Scientist: The target is Arabidopsis thaliana mitochondrial branched-chain-amino-acid aminotransferase 1 (BCAT1): KIWGFRMHGTKAAASVVEEHVSGAEREDEEYADVDWDNLGFSLVRTDFMFATKSCRDGNFEQGYLSRYGNIELNPAAGILNYGQGLIEGMKAYRGEDGRVLLFRPELNAMRMKIGAERMCMHSPSVHQFIEGVKQTVLANRRWVPPPGKGSLYLRPLLFGSGASLGVAAASEYTFLVFGSPVQNYFKEGTAALNLYVEEVIPRAYLGGTGGVKAISNYGPVLEVMRRAKSRGFSDVLYLDADTGKNIEEVSAANIFLVKGNTIVTPATSGTILGGITRKSIIEIALDLGYKVEERSVPVEELKEAEEVFCTGTAAGVASVGSITFKNTRTEYKVGDGIVTQQLRSILVGIQTGSIQDTKDWVLQIA

The starting binder is a nanobody, numbered sequentially along its chain: EVQLLESGGGEVQPGGSLRLSCAASGFTFSQDDISWYRQAPGKQREWVSTIYTGKSVSYAESVKGRFTISRDNAKNTLYLQMSSLRAEDTAVYYCAAGHDKHHTDHWGQGTLVTVKP

Predicted starting complex, target first:
Amino acid sequence: KIWGFRMHGTKAAASVVEEHVSGAEREDEEYADVDWDNLGFSLVRTDFMFATKSCRDGNFEQGYLSRYGNIELNPAAGILNYGQGLIEGMKAYRGEDGRVLLFRPELNAMRMKIGAERMCMHSPSVHQFIEGVKQTVLANRRWVPPPGKGSLYLRPLLFGSGASLGVAAASEYTFLVFGSPVQNYFKEGTAALNLYVEEVIPRAYLGGTGGVKAISNYGPVLEVMRRAKSRGFSDVLYLDADTGKNIEEVSAANIFLVKGNTIVTPATSGTILGGITRKSIIEIALDLGYKVEERSVPVEELKEAEEVFCTGTAAGVASVGSITFKNTRTEYKVGDGIVTQQLRSILVGIQTGSIQDTKDWVLQIA
Amino acid sequence: EVQLLESGGGEVQPGGSLRLSCAASGFTFSQDDISWYRQAPGKQREWVSTIYTGKSVSYAESVKGRFTISRDNAKNTLYLQMSSLRAEDTAVYYCAAGHDKHHTDHWGQGTLVTVKP
């Protein structure tokens, strides 16, 4: 839905007459004027965003496309005052054959729904979530990078927009989807990560919100990450809050160890986000004949690993070159011909349509 | 509102077979990993097998080659086909949904399998 102007004469909102913008008109240029070879993970404004809000009964309206722009919030909005909000992260890929693809979008929808239950929020249905994402991608089709040049990162966002002075669940919720073309999540690009084990400040604790993708989980990691980066590390690896002896995850990514034919990842026990890339890599590994263990992983086990990698929608599958724990630096295999690269290549192949999708993980939207 | 109901247990001779079922409701069955666990008297509950949303499967070493996990998403039902049963397979068998919180908070009542000597 689109736009207009106000003529002189009144402070009346001359109704902003927003014309319906067809998909064909939005795709006159096959590609936006972007330097596709130099993308990072910085925000690039796209043409449109999707918006809807809840009705009094908790159901969401059909929603609409609008031009990308600022949103208005009451100062007493639940998100601003009490942090009642959730994010998701997903990507649209362009295949070599011109298809535009989403990867397991129903899992993002369900994860937001589960997070909403934890945060006492209403959420869109799985169908509404996926439709909002589809509309956003189609309206921004020229912003989906060419094959091999990145992806359109999509940010579904759900938050309490209703005003409330007391500590209470918001009376109204807003669901938005916007996108940005991206490539490298870590500044290291394709180079291996160097992690520091954080022993004092946990990322999550039992009874908290670390198992859901709540907005309020991410502010607290900034100080810890800043200190590690100032010392030359890429990010931190957290330990469990209960014992301080088991690894959990990186700031915004899950972690895996490779030990011969066994791949190990910490179990998702309420303090580790159930990453969609994590879930997918586990199945890919099992199908390839690896043994996969989802369990508690003592921090000392890091010395036994041949490879370490991180997984996340933004990061993909990222090799870890070293982990430093208590002044001991352990180095890991990186580069071509290793398990990490094998897993990454298969995942990316499925996501982009160059490898057959035998699991019905890919949704074609164009 | 998540409900898991195991059935199919019973007494069987060593070397025999049983098929366990787990009927699921109150969640999106096709969007979850689903597992079987078992607990023998006086022992800790142990993992038996998992079937993932993409249909990959994994098994505990003690049952590999003898048990087969499967799912029917149209019927919201998980199965465990057990064969070549041994006395040490005697236990109450439980199914569980694969989400962290749901996995630990949503167990069925279990179904007893007894392998008589």

What is the site like?

Colleague: The target's helices offer hydrophobic Leu107, Met110, Ile114 and Leu286 among charged Arg104, Glu106, Lys279 and Glu283, with strand and loop residues alongside. The structures and outcomes here are all computed predictions, not measurements.

Scientist: Does Thr53His, in CDR2, make this a better binder?

Colleague: No, a worse one by prediction. Neither version docks reliably, so contacts cannot explain it. The start remains the current lead.

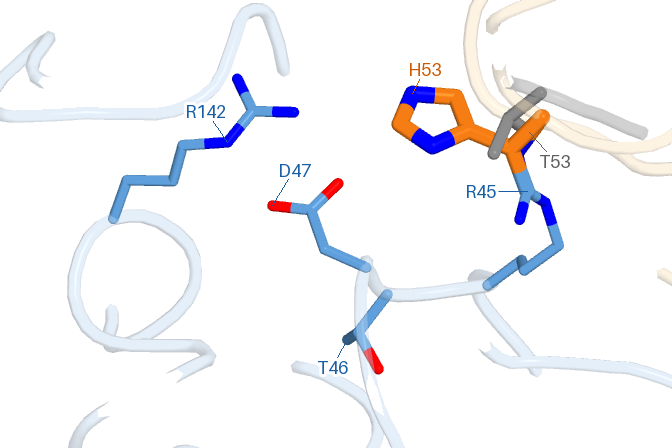
Thr53His with the old binder laid onto the new pose, showing the old side chain in gray, the new in orange, and target Arg45, Thr46, Asp47 and Arg142 in blue. Throughout, dashed lines are the polar contacts of just the one model drawn; the text follows the consensus of the predictions, so the two can differ.

Scientist: Does Tyr52Arg + His99Met, in CDR2 and CDR3, cost us anything?

Colleague: Yes, predicted binding is lost. The placement is still uncertain, and the two edits cannot be separated. We keep neither.

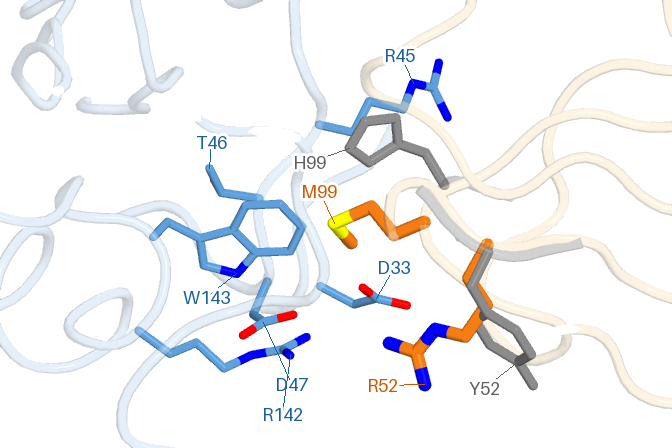
Tyr52Arg + His99Met, old binder overlaid on the new pose, near target Asp33, Arg45, Asp47, Arg142 and Trp143.

Scientist: Does Val57Thr + Ser58Asn, in CDR2, tend to improve or spoil binding?

Colleague: It greatly improves predicted binding, and a credible pose appears. Binder Asn58 rests against target Leu286 and hydrogen-bonds to the backbone of target Val292; an amide is well suited to pairing with a strand's backbone. Binder Thr57, with a hydroxyl in place of a valine methyl, only grazes that leucine. Neither edit earns sole credit, and both enter the current lead.

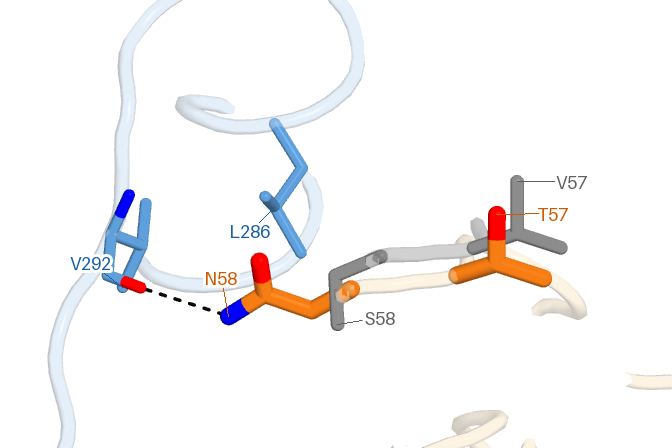
Val57Thr + Ser58Asn beside target Leu286 and Val292.

Scientist: Could Thr57Val + Asn58Asp give a tighter hold?

Colleague: No, the modelled hold is far looser, with no dependable pose. Aspartate lacks asparagine's hydrogen-bond donor, which might break the link to target Val292, but valine returns in the same step. The current lead stands.

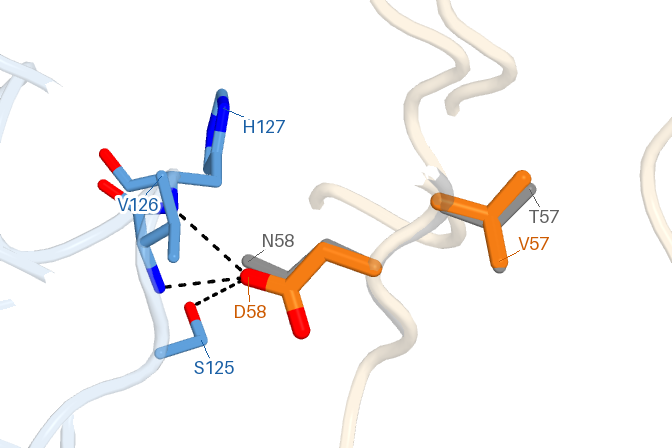
Thr57Val + Asn58Asp, old binder overlaid on the new pose, near target Ser125, Val126 and His127.

Scientist: Give a verdict on Thr53Val + Thr57Val: tighter, looser or the same?

Colleague: Far looser, by prediction, and docking again becomes uncertain. Both edits remove a hydroxyl, and the one on binder Thr53 hydrogen-bonds to target Arg104 in the current lead. Either loss could matter, so both threonines stay.

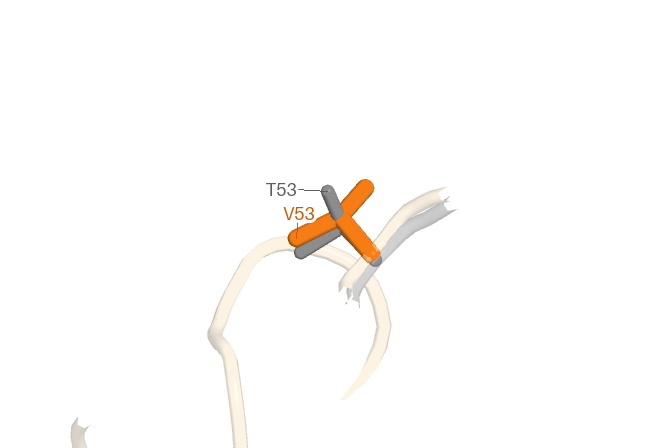
Thr53Val, old binder overlaid on the new pose, with no target residue close enough to draw.

Scientist: Which direction does binding move with Gln31Met, in CDR1?

Colleague: Upward in the model. Glutamine lies against target Glu106; methionine keeps that contact and adds target Met110. A flexible, nonpolar side chain probably suits this partly hydrophobic helix surface better than an amide does. Met31 joins the current lead.

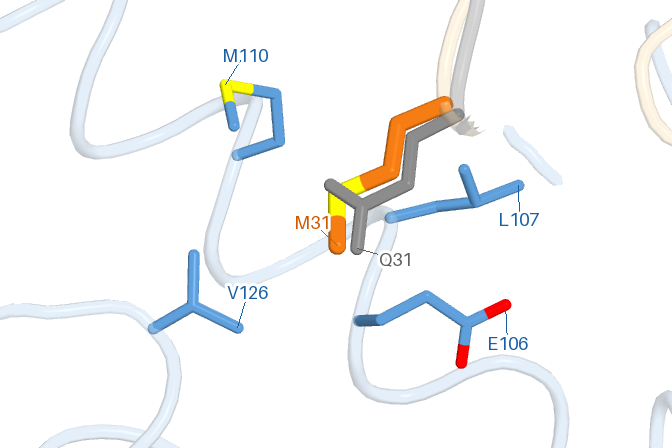
Gln31Met beside target Glu106, Leu107, Met110 and Val126.

Scientist: Does Thr57Gly make a better binder?

Colleague: No, it is predicted to be worse. Either residue only brushes target Leu286. Elsewhere, binder Glu61 loses its salt bridge to target Lys291, and binder His99 leaves target Ile114 for Thr268 and Lys279. Glycine's flexibility may let CDR2 shift and disturb the wider fit. Thr57 stays.

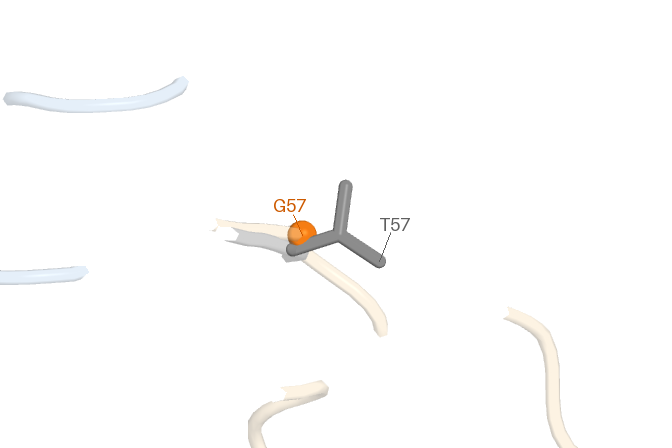
Thr57Gly, with no target residue close enough to draw.

Scientist: Does Lys55Asp, in CDR2, cost us any binding?

Colleague: Yes, the predicted loss is large, and no reliable pose remains. Binder Lys55 makes only glancing contact with target Glu283, but aspartate would bring negative charge toward that acidic residue, so repulsion is plausible. We keep lysine.

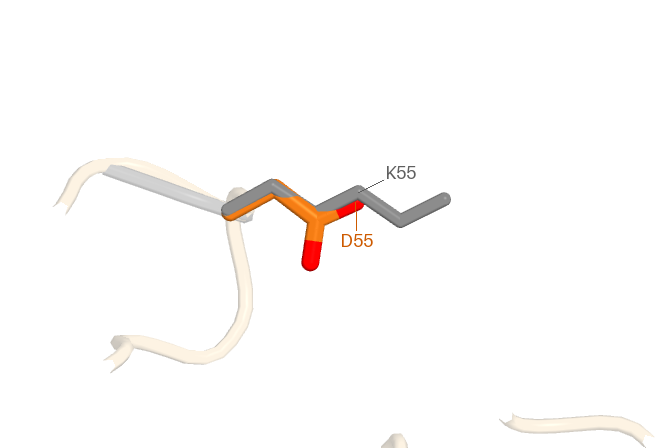
Lys55Asp, old binder overlaid on the new pose, with no target residue near enough to show.

Scientist: Would you tell me whether His99Phe, in CDR3, tends to improve or spoil binding?

Colleague: It tends to improve it, as modelled. Histidine leans on target Ile114, whereas phenylalanine also reaches Leu107, Met110, Arg111 and Lys279, and its backbone hydrogen-bonds to that lysine. The nonpolar ring seems to fit better among hydrophobic side chains and the carbon stems of charged ones. Binder Lys101 also gains contact with target Glu294. Phe99 enters the current lead.

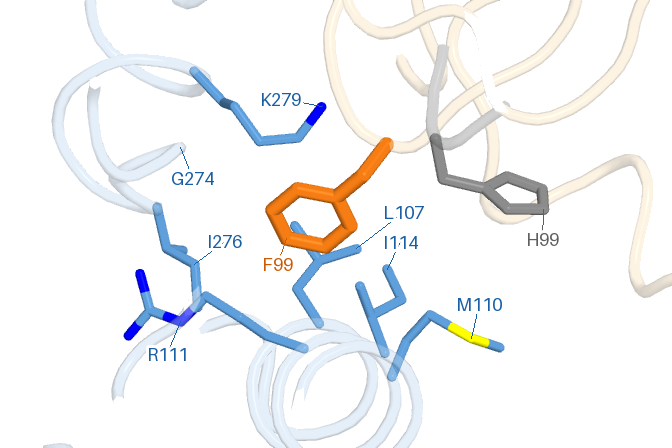
His99Phe, old binder overlaid on the new pose, among target Leu107, Met110, Arg111, Ile114 and Lys279.

Scientist: Could Met31His + Thr53Trp tighten the hold?

Colleague: No, the predicted hold stays similar. Histidine keeps target Glu106 but gives up Met110 and Val126, which methionine now reaches. Tryptophan trades the hydrogen bond to target Arg104 for broad packing against Arg104, Glu106, Leu107, Asp360 and Trp361, plus hydrogen bonds to the target backbone at Lys359 and Asp360. Gains may offset losses, and the current lead is unchanged.

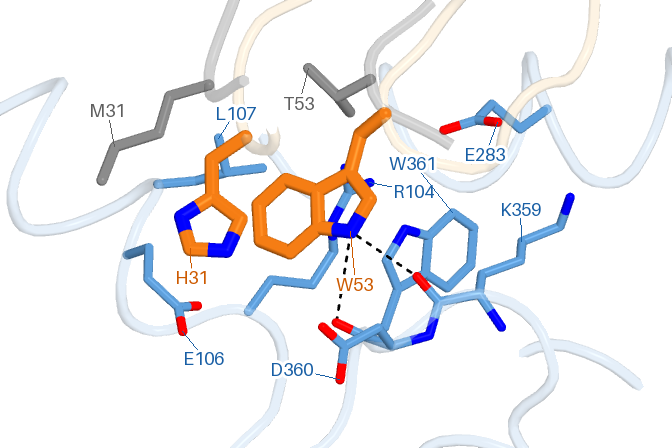
Met31His + Thr53Trp near target Arg104, Glu106, Leu107, Lys359, Asp360 and Trp361.

Scientist: Your verdict on Met31Ala + Asp100Thr, in CDR1 and CDR3?

Colleague: Looser, the prediction says. Alanine only skims target Glu106 and Leu107, while threonine exchanges aspartate's packing against target Thr268 for a faint touch on Ile114. Binder Phe99 also loses target Leu107, Met110 and its bond to Lys279. Reduced packing is a likely cause, though this step isolates neither edit. Both are dropped.

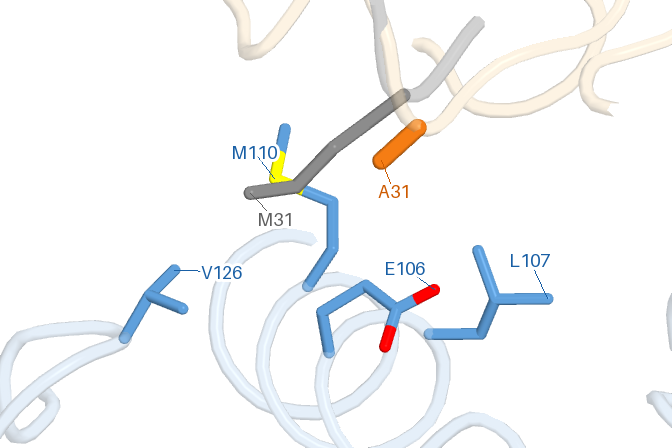
Met31Ala beside target Glu106, Leu107, Met110 and Val126.

Scientist: Which way does binding move with Lys55Leu + Asn58Lys?

Colleague: Steeply downward in the model. Local contacts do not explain it: binder Lys58 still meets target Leu286 and bonds to Val292, and binder Leu55 gains a backbone hydrogen bond to target Glu283. Farther away, binder Phe99 and Lys101 lose packing against target Leu107 and Glu294, respectively, perhaps reflecting a shifted fit. The current lead stands.

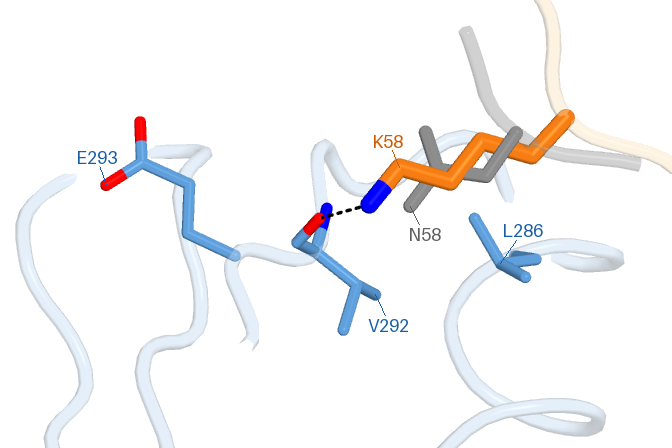
Asn58Lys beside target Leu286, Val292 and Glu293.

Scientist: Does His102Lys, in CDR3, make a better binder?

Colleague: No, a worse one, as computed. Both residues sit against target Ala267 and Glu294, and lysine adds a hydrogen bond to the latter's backbone. Binder Lys101 gains a salt bridge to that glutamate too, and binder His103 engages target Ser269. These added contacts leave the decline unexplained. His102 stays.

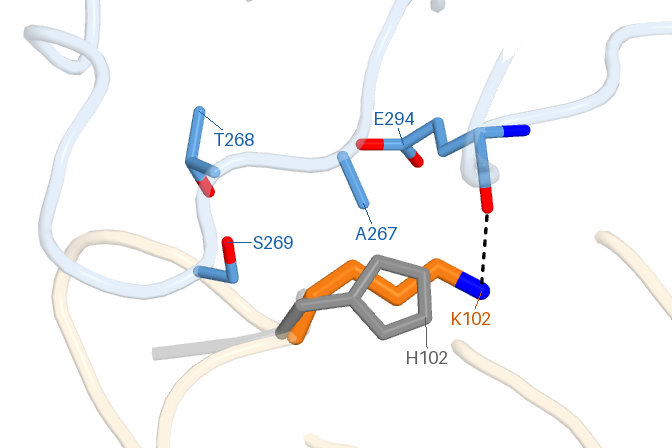
His102Lys beside target Ala267, Thr268, Ser269 and Glu294.

Scientist: Does Met31Leu + Asp32Tyr, in CDR1, cost us anything?

Colleague: No cost; predicted binding holds about level. Leucine keeps target Glu106 and Met110 but misses Val126. Tyrosine just grazes target Met110, where aspartate has no lasting contact. Leucine may be a workable hydrophobic substitute, although tyrosine could be compensating. Neither is carried forward.

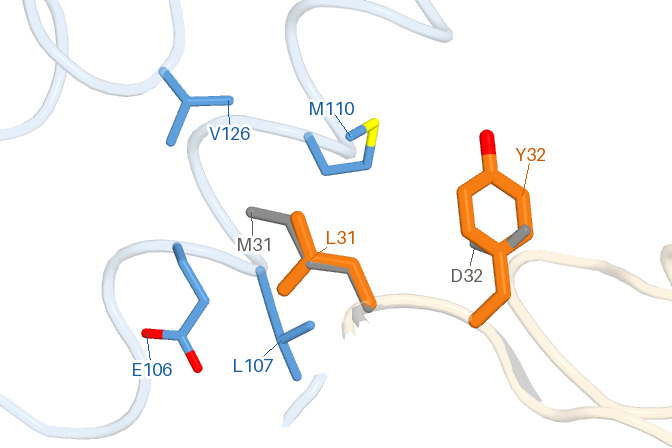
Met31Leu + Asp32Tyr beside target Glu106, Leu107, Met110 and Val126.

Scientist: Which design ranks highest overall?

Colleague: The one carrying Gln31Met + Val57Thr + Ser58Asn + His99Phe, with a confidently modelled interface and far better predicted binding than the start: EVQLLESGGGEVQPGGSLRLSCAASGFTFSMDDISWYRQAPGKQREWVSTIYTGKSTNYAESVKGRFTISRDNAKNTLYLQMSSLRAEDTAVYYCAAGFDKHHTDHWGQGTLVTVKP

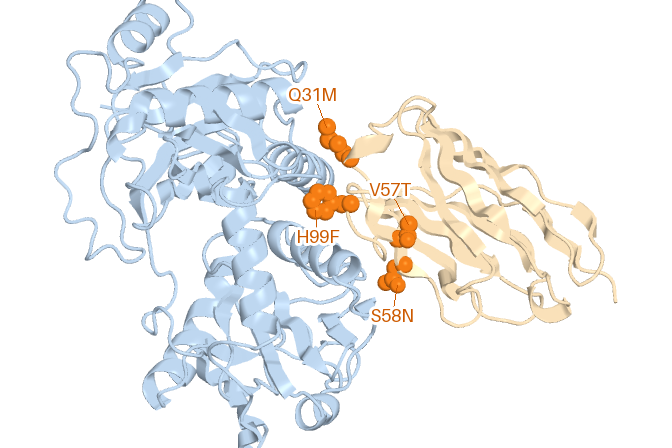
The whole final complex, with the target pale blue, the binder pale orange and side chains that differ from the start as orange spheres.

Scientist: So what does this target want from a binder?

Colleague: The predictions favor hydrophobic side chains around target Met110: phenylalanine at binder position 99 and methionine, or possibly leucine, at 31. In CDR2 they favor Thr57 together with Asn58, which bonds to the target's strand, and Lys55 near target Glu283.

Unchanged residues carry much of the remaining interface, though most are never varied alone. Binder Tyr52 lays its ring against target Ile282, Glu283 and Leu286. The binder's small Thr53, Gly54 and Ser56 supply hydrogen bonds to target Arg104, Glu283, Asp287 and Lys359. Its acidic Asp33 and framework Glu61 pair with target Lys279 and Lys291, while positions 100 to 102 cover target Ala267, Thr268 and Glu294.

The predictions argue against aspartate at binder position 55, glycine at 57 and lysine at 102. From paired edits only, they also discourage valine at 57, a charge at 58 and alanine at 31. They favor nonpolar packing with the CDR2 polar network intact, and extra hydrogen bonds alone do not guarantee a gain.